Designing an antibody Fv against the ADA2 SWIRM domain

The target was the SWIRM domain of the Saccharomyces cerevisiae SAGA complex subunit ADA2: GGRKKNMTISDIQHAPDYALLSNDEQQLCIQLKILPKPYLVLKEVMFRELLKTGGNLSKSACRELLNIDPIKANRIYDFFQSQNWM

The starting Fv, numbered sequentially along each chain, was: VH: EVQLVQSGAEVKKPGSSVKVSCKASGGSSRGYGISWVRQAPGQGLEWMGGIIPVDGTTNYAQKFQGRVTITADESTSTAYMELSSLRSEDTAVYYCARLKLSTLEYGSWGQGTLVTVSS VL: NFMLTQPHSVSESPGKTVTISCTRSSGNIRKHGAYWYQQRPGSAPTTVIYRGNNRASGVPDRFSGSIDSSSNSASLTISGLKTEDEADYYCQSLDYSNKSQVFGGGTKLTVL

Modelled complex:
């Protein structure tokens, strides 16, 4: 879409639920410009899918599942792998 | 923050069924699962099964497959576990526990329901 | 199908450090996750550690968790032991393949 208000690091750091994130998750949200609460919803969706599929989730399926910017979805997938959550 | 309140203790005869309820109060109704875990006297914790209420997905431990049914009523924030064909070895405290999907941890446990199966 | 093996009991003196192990017989414990619960007599369990090394809310920092991928095990370490730490401790892991969950047999911690 068109121009939207620019989200700052401060906007993310002061948003609700920021303290519920690990340090790595806080950095991910800052890098991807995703607020903590939306990120936690994406995290829930990821884990729910992992439970339903028996741990089978491809990067392409993740992009479809999360229904967000594909680059951000790929980064979240890689983050889950880096954290050994999948 | 979420409190889970279970139904009261039950005394049952072999071959009958029991249905235990677990009512949640407070907290989010989204992003969680409910599991049932039992503990026989002097024994460890044993996972029986669970449900993800938002989409109704259920999973059961192999040991209980065919004897256990887990359901949820979102309108009353209540989950149920029914165990059929009861035997004396089913005597246990039955716990419900709320699985937080963002961490896969059990954040809240019910107080437990003692089910005694005796002839 | 897999098992989680814990020592039956451990004991240690107040102020000292104890480590409780949990070994998964098959499947990657790091991928499936490792969780630790404390249960005092007559009470429901409470979460101590989730996903290997994360402390649950309100748990003192003297409790820590770790995973050793080479031995396919998780550990719960309690430093500065207090008498109130005397409890049963259960590890738990997911079984993605069977869409289920498994608890270890439990470890009785005695603080002498």
């Amino acid at each position: 879409g068109g121009r939207k208000k620019n989200m700052t690091i401060s906007d993310i750091q002061h948003a609700p639920d920021y303290a519920l994130l690990s340090n790595d998750e806080q950095q991910l949200c800052i890098q991807l410009k995703i607020l903590p609460k939306p990120y936690l919803v994406l995290k829930e969706v990821m884990f729910r899918e992992l439970l339903k599929t028996g741990g089978n989730l491809s990067k392409s399926a993740c992009r479809e599942l999360l229904n967000i910017d594909p680059i951000k979805a790929n980064r979240i997938y890689d983050f889950f792998q880096s954290q050994n959550w999948m | 923050e979420v409190q889970l309140v279970q139904s009261g203790a039950e005394v049952k005869k072999p071959g009958s069924s029991v249905k235990v309820s677990c009512k949640a109060s407070g907290g989010s109704s989204r992003g969680y699962g409910i599991s049932w875990v039992r503990q026989a006297p002097g024994q460890g914790l044993e996972w029986m099964g669970g449900i993800i209420p938002v989409d109704g997905t259920t999973n059961y431990a192999q040991k209980f497959q065919g004897r256990v049914t887990i359901t949820a009523d979102e309108s009353t924030s209540t989950a149920y576990m029914e165990l059929s064909s009861l035997r004396s070895e089913d005597t246990a405290v039955y716990y419900c526990a709320r699985l937080k999907l963002s961490t896969l941890e059990y954040g809240s446990w019910g107080q437990g329901t003692l089910v005694t199966v005796s002839s | 199908n897999f098992m989680l093996t814990q020592p039956h009991s451990v004991s240690e003196s107040p102020g000292k450090t104890v480590t409780i192990s949990c070994t998964r017989s098959s499947g990657n414990i790091r991928k499936h996750g490792a969780y630790w619960y404390q249960q005092r007599p007559g009470s429901a369990p409470t979460t101590v550690i989730y996903r290997g090394n994360n402390r649950a809310s309100g748990v003192p920092d003297r409790f820590s968790g770790s995973i050793d991928s080479s031995s396919n095990s998780a550990s719960l370490t309690i430093s500065g032991l207090k008498t109130e730490d005397e409890a049963d401790y259960y590890c738990q892991s997911l079984d993605y393949s069977n869409k289920s969950q498994v608890f270890g047999g439990g470890t009785k911690l005695t603080v002498l």

All structures and outcomes here were predicted by computation, and none was tested in an experiment.

The first design put alanine in place of heavy-chain Gly107, a CDR-H3 residue with no steady target contact. The predicted outcome for binding was essentially no change. Alanine made no steady contact either, although some contacts shifted elsewhere. The starting Fv remained the working design, the baseline that only an improvement would replace.

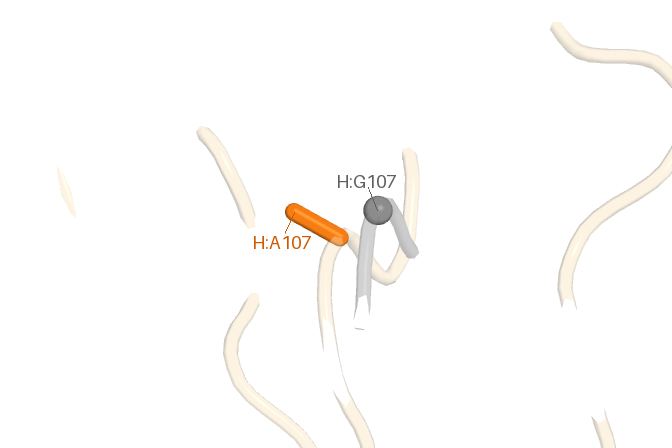
Alanine (orange) in place of heavy-chain Gly107 (gray), with no target residue (blue in the close-ups) near enough to draw. The close-ups each come from a single predicted structure, whose polar contacts are dashed; only those that persist from model to model count as bonds in the text.

Next came glutamine in place of heavy-chain Glu105, which also lacked a lasting partner on the target. Predicted affinity after this change was about the same. Glutamine found no partner either, suggesting that the charge at this CDR-H3 position mattered little. Glutamate stayed.

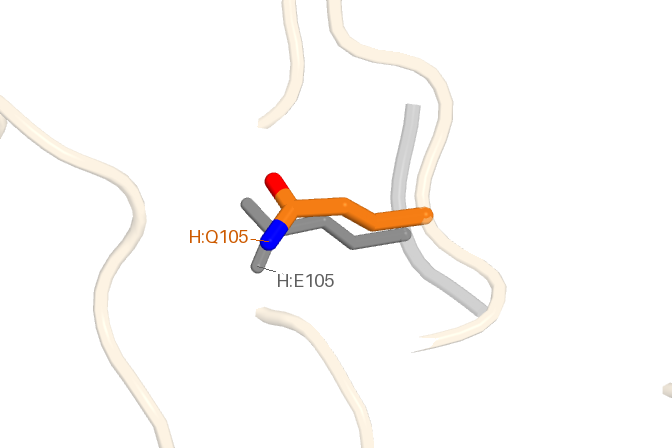
Glutamine in place of heavy-chain Glu105, with no target residue close enough to show.

Glutamate was then tried in place of heavy-chain Gly33, in CDR-H1, which had no consistent target contact. Against the working design, this lowered predicted affinity sharply. The glutamate only grazed target Leu51, while heavy-chain Leu104 lost its packing on that leucine and the light chain lost packing on target Phe47 and Leu50. A larger, charged residue probably fitted poorly beside this hydrophobic patch, and it was discarded.

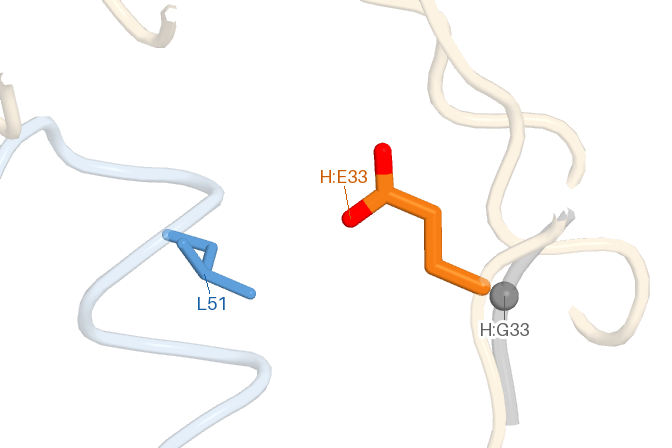
Glutamate in place of heavy-chain Gly33, beside target Leu51.

In the same loop, serine went in place of heavy-chain Gly31, which brushed target Glu44. The modelled outcome for binding was an improvement. Serine packed against target Glu44 and made a backbone hydrogen bond to it, while heavy-chain Arg30 gained a salt bridge to target Asp17. Being less flexible than glycine, serine may have steadied the loop against the target helix. This became the working design.

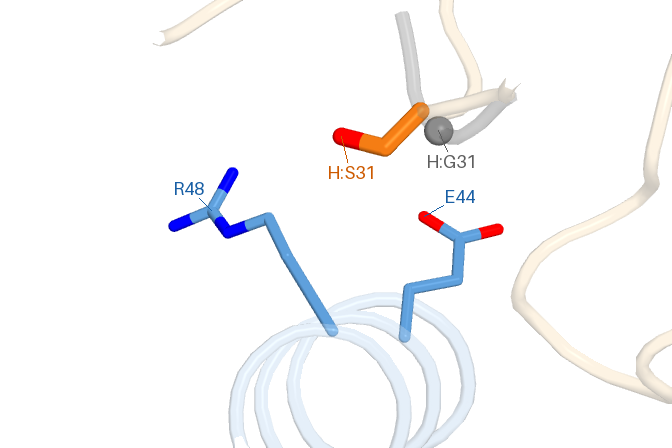
Serine in place of heavy-chain Gly31, with target Glu44 and Arg48.

Another design put asparagine in place of heavy-chain Leu101, a CDR-H3 residue that rested against target Glu44 and Arg48. Predicted affinity afterward was greatly reduced. The complex could not be modelled with confidence, so the new contacts were uncertain. Even charged side chains have nonpolar stems, and leucine probably covered these in a way that polar asparagine could not. Leucine was retained.

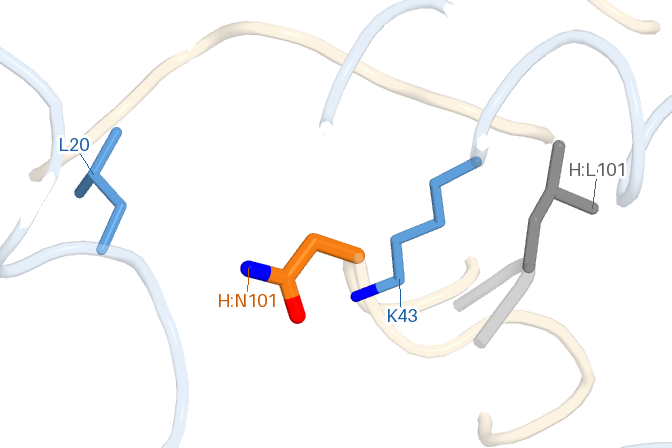
Asparagine in place of heavy-chain Leu101, with the earlier binder overlaid on the new pose and target Leu20 and Lys43 drawn.

Glycine was tried in place of heavy-chain Arg30, which formed a salt bridge with target Asp17 and lay against target Glu44. Relative to the working design, this lowered computed affinity. Glycine scarcely reached target Glu44, and heavy-chain Ser31 lost its packing there. Either the missing side chain or a looser CDR-H1 backbone could have been responsible. The change was dropped.

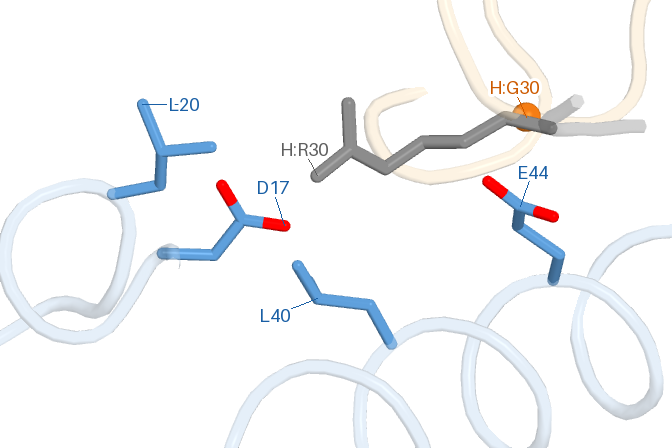
Glycine in place of heavy-chain Arg30, with target Asp17, Leu20, Leu40 and Glu44.

The next change was methionine in place of heavy-chain Leu99, a CDR-H3 residue in glancing contact with target Leu51. The predicted result was better binding. Methionine touched that leucine just as lightly, so the contacts did not explain the gain. It joined heavy-chain Ser31 in the working design.

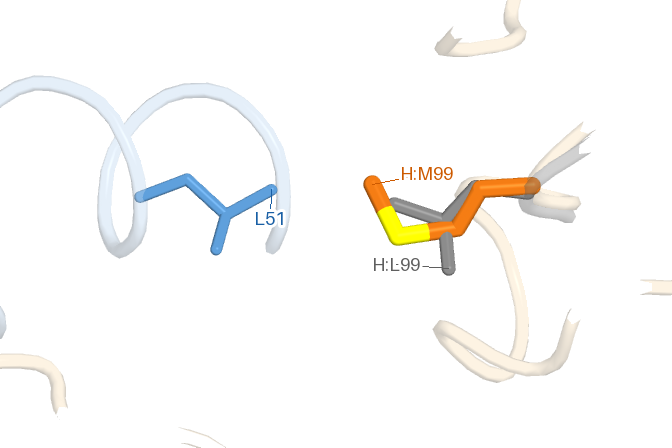
Methionine in place of heavy-chain Leu99, near target Leu51.

Alanine then went in place of heavy-chain Arg30, which held no steady contact in the model of this updated working design. Expected affinity was essentially unchanged, and arginine stayed. Alanine skimmed target Glu44, and heavy-chain Ile52 gained packing on target Leu51. The arginine side chain thus seemed dispensable, and the earlier glycine penalty may have reflected flexibility, although the two changes were made on different backgrounds.

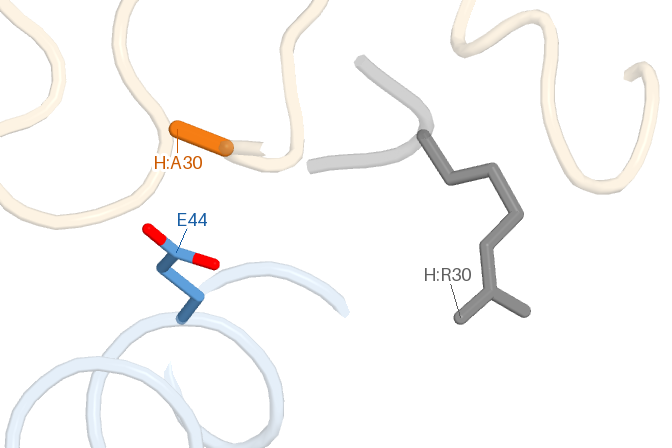
Alanine in place of heavy-chain Arg30, near target Glu44, with the earlier binder overlaid on the new pose.

In CDR-L3, phenylalanine was put in place of light-chain Tyr96, which lay across target Leu50, Leu51, Gly54 and Gly55, where a helix gave way to a loop. Compared with the working design, this weakened predicted binding. The ring kept those contacts, but light-chain Lys31 lost its packing on target Met86, as did light-chain Lys99 on target Gly54. The tyrosine hydroxyl may have helped position the surrounding loops, though it had no evident hydrogen-bond partner on the target. Tyrosine was kept.

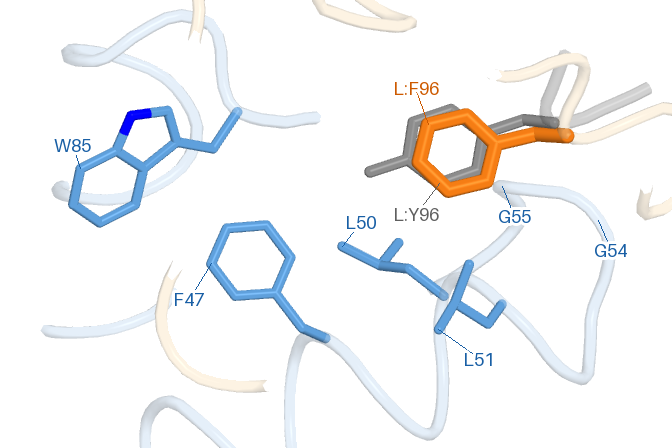
Phenylalanine in place of light-chain Tyr96, with target Phe47, Leu50, Leu51, Gly54, Gly55 and Trp85.

Leucine was also tried in place of light-chain Tyr96, over the same target leucines and glycines. The computed outcome for binding was a steep decline. The new residue still met the glycines but no longer packed against target Leu50 or Leu51, and light-chain Lys99 again lost packing on target Gly54. Together with the milder loss for phenylalanine, this suggested that a broad aromatic ring was needed to span the patch. Tyrosine again stayed.

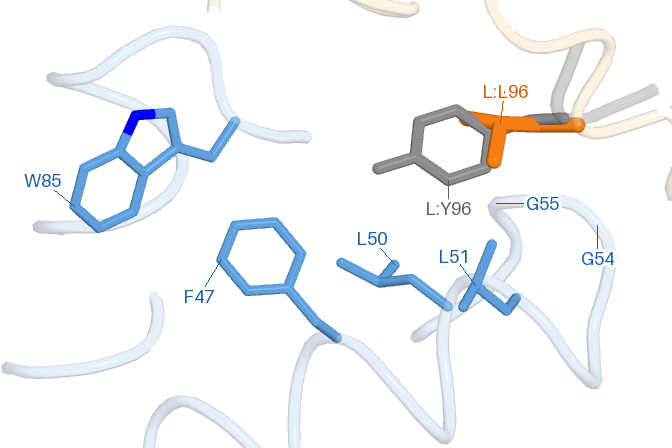
Leucine in place of light-chain Tyr96, with target Phe47, Leu50, Leu51, Gly54, Gly55 and Trp85.

In CDR-H2, aspartate went in place of heavy-chain Val54, which leaned on target Arg48. Modelled affinity after the change was about the same. Aspartate formed a salt bridge with that arginine, while heavy-chain Ser31 and light-chain Lys99 lost some packing. The new attraction may only have repaid the lost packing and the cost of stripping water from the charges. Valine remained.

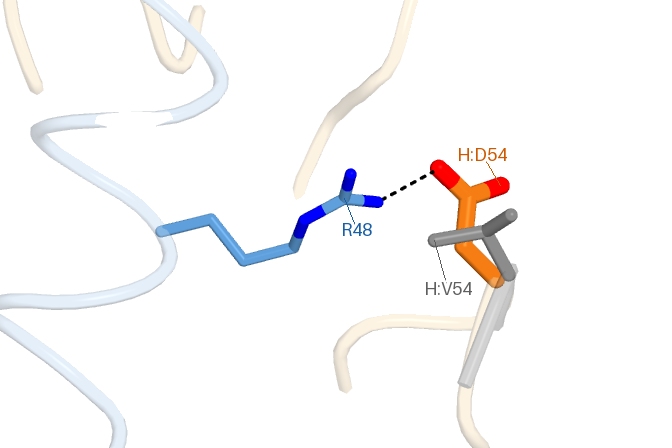
Aspartate in place of heavy-chain Val54, beside target Arg48.

The following design had tryptophan in place of light-chain Arg51, a CDR-L2 residue touching target Trp85. This kept predicted affinity at the working design's level. Tryptophan contacted both Phe47 and Trp85 of the target, but heavy-chain Ser31 and light-chain Lys31 lost packing, perhaps offsetting the added aromatic contact. It was not adopted.

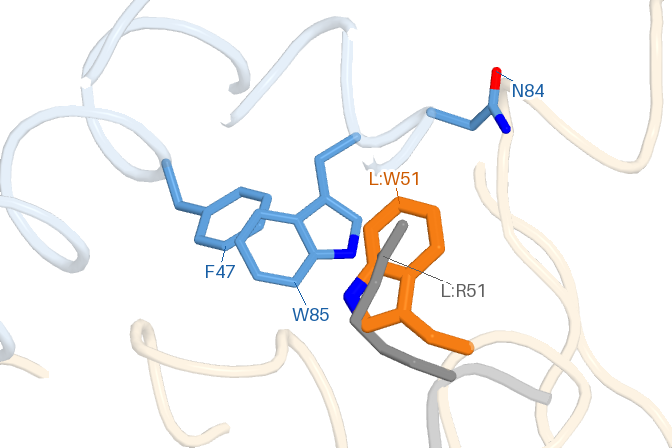
Tryptophan in place of light-chain Arg51, with target Phe47, Asn84 and Trp85.

Glutamate was put in place of heavy-chain Ser102, which made a backbone hydrogen bond from CDR-H3 to target Lys43. The predicted outcome for binding was a large decline. Glutamate kept the bond and packed against the lysine, but it also sat close to target Glu44, and packing was lost in both binder chains. Repulsion between the two acids probably outweighed any benefit from the lysine. Serine was retained.

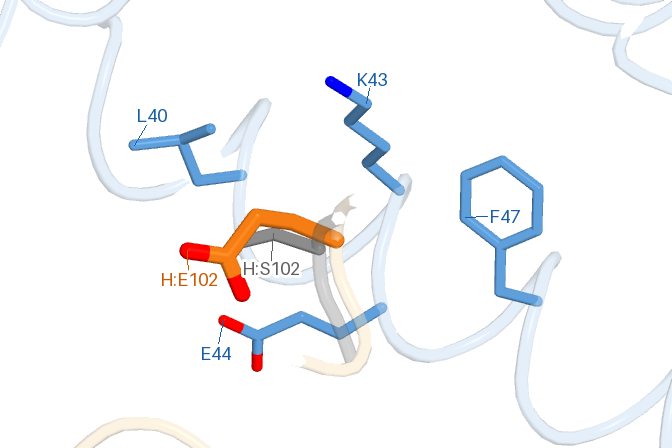
Glutamate in place of heavy-chain Ser102, with target Leu40, Lys43, Glu44 and Phe47.

Serine then went in place of light-chain Gln101, a CDR-L3 residue without a stable target contact. Computed affinity afterward was much as before. Serine likewise did not engage the target, and small packing shifts elsewhere apparently had little net effect. The working design stood.

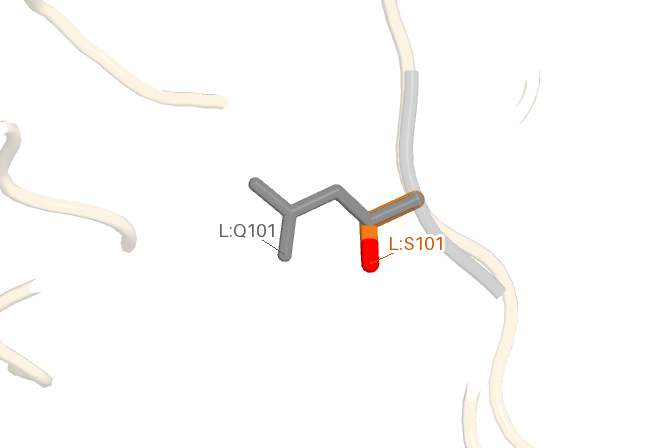
Serine in place of light-chain Gln101, with no target residue within drawing range.

Next was glutamate in place of heavy-chain Thr57, in CDR-H2, which just reached target Lys52. With the working design as the baseline, this lowered expected affinity. Glutamate packed against the lysine without forming a salt bridge. Packing appeared elsewhere on target Leu51 and Asn84 but was lost on target Glu44 and Trp85, leaving no clear explanation for the decline. Threonine stayed.

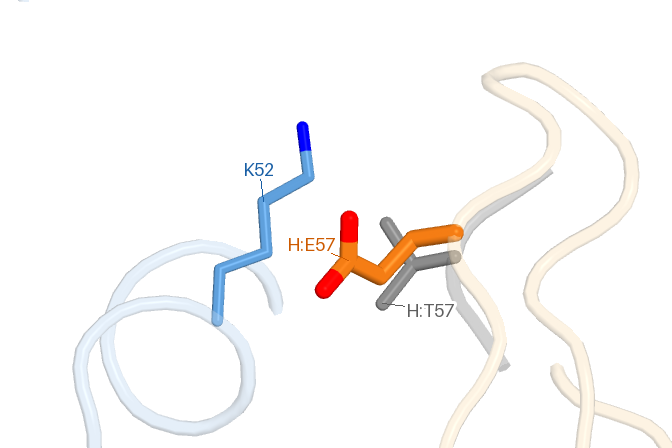
Glutamate in place of heavy-chain Thr57, beside target Lys52.

Nearby, phenylalanine was tried in place of heavy-chain Ile52, which sat against target Arg48. The modelled outcome for binding was a slight improvement. The ring kept that contact and extended to target Leu51 and Lys52. Heavy-chain Thr57 and light-chain Lys99 also gained packing on target Lys52, and light-chain Leu94 on target Leu51. The larger side chain probably filled the space along the helix more fully, and it entered the working design.

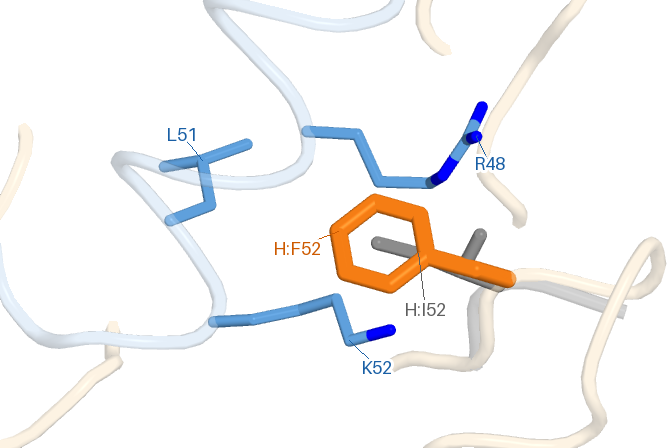
Phenylalanine in place of heavy-chain Ile52, with target Arg48, Leu51 and Lys52.

In CDR-L1, leucine went in place of light-chain Arg30, which rested on target Asn84. Predicted affinity after this change held about level. Leucine made the same contact, which suggested that it did not depend on a positive charge. The change was not carried forward.

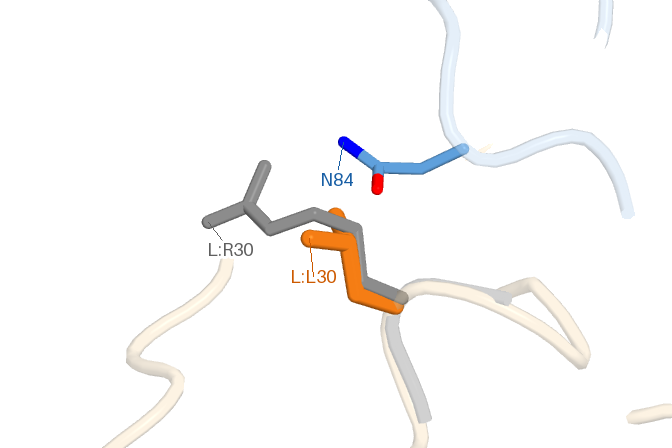
Leucine in place of light-chain Arg30, beside target Asn84.

Phenylalanine was then put in place of light-chain Lys31, which touched target Met86. This left computed affinity near that of the working design. The ring packed against target Asn84 instead, apparently trading one contact for another of similar worth. Lysine was kept.

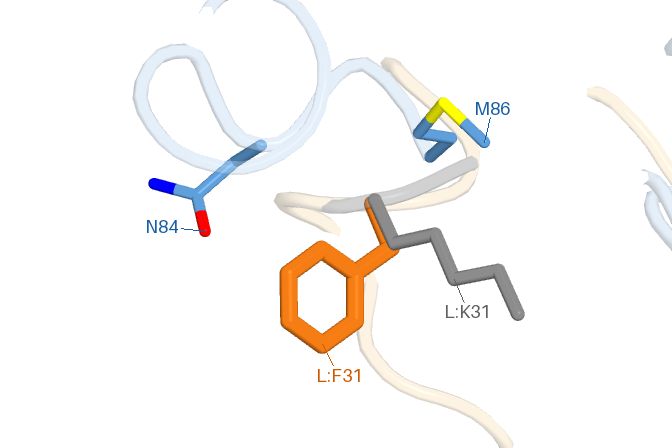
Phenylalanine in place of light-chain Lys31, with target Asn84 and Met86.

The best design overall carried three heavy-chain changes: serine in place of Gly31, phenylalanine in place of Ile52 and methionine in place of Leu99. It was predicted to bind far better than the starting Fv, and its interface was modelled with confidence.

Its sequence was: VH: EVQLVQSGAEVKKPGSSVKVSCKASGGSSRSYGISWVRQAPGQGLEWMGGIFPVDGTTNYAQKFQGRVTITADESTSTAYMELSSLRSEDTAVYYCARMKLSTLEYGSWGQGTLVTVSS VL: NFMLTQPHSVSESPGKTVTISCTRSSGNIRKHGAYWYQQRPGSAPTTVIYRGNNRASGVPDRFSGSIDSSSNSASLTISGLKTEDEADYYCQSLDYSNKSQVFGGGTKLTVL

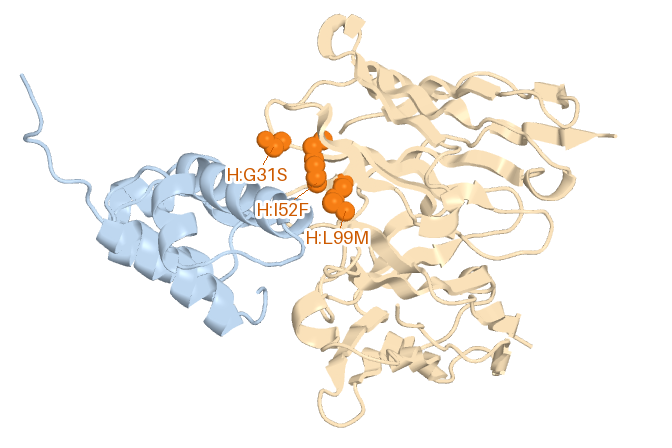
The whole final complex, with the target in pale blue, the binder in pale orange and the side chains that differ from the start as orange spheres.

The predictions favored a binder that packed closely along the target helix from Lys43 to Lys52. The clearest anchors were heavy-chain Leu101, a nonpolar side chain against target Glu44 and Arg48, and light-chain Tyr96, spanning target Leu50, Leu51, Gly54 and Gly55, where both ring and hydroxyl seemed to count. In the heavy chain, they also favored serine at 31 against target Glu44, methionine at 99 near target Leu51 and, slightly, phenylalanine at 52. Heavy-chain position 54 accepted either packing or a salt bridge with target Arg48, and light-chain positions 30, 31 and 51 tolerated hydrophobic replacements without gain.

The predictions disfavored glycine at heavy-chain position 30, asparagine at heavy-chain 101, and phenylalanine or especially leucine at light-chain 96. They also disfavored glutamate at heavy-chain 33 beside the hydrophobic patch, at heavy-chain 102 beside target Glu44, and at heavy-chain 57, even with a target lysine within reach.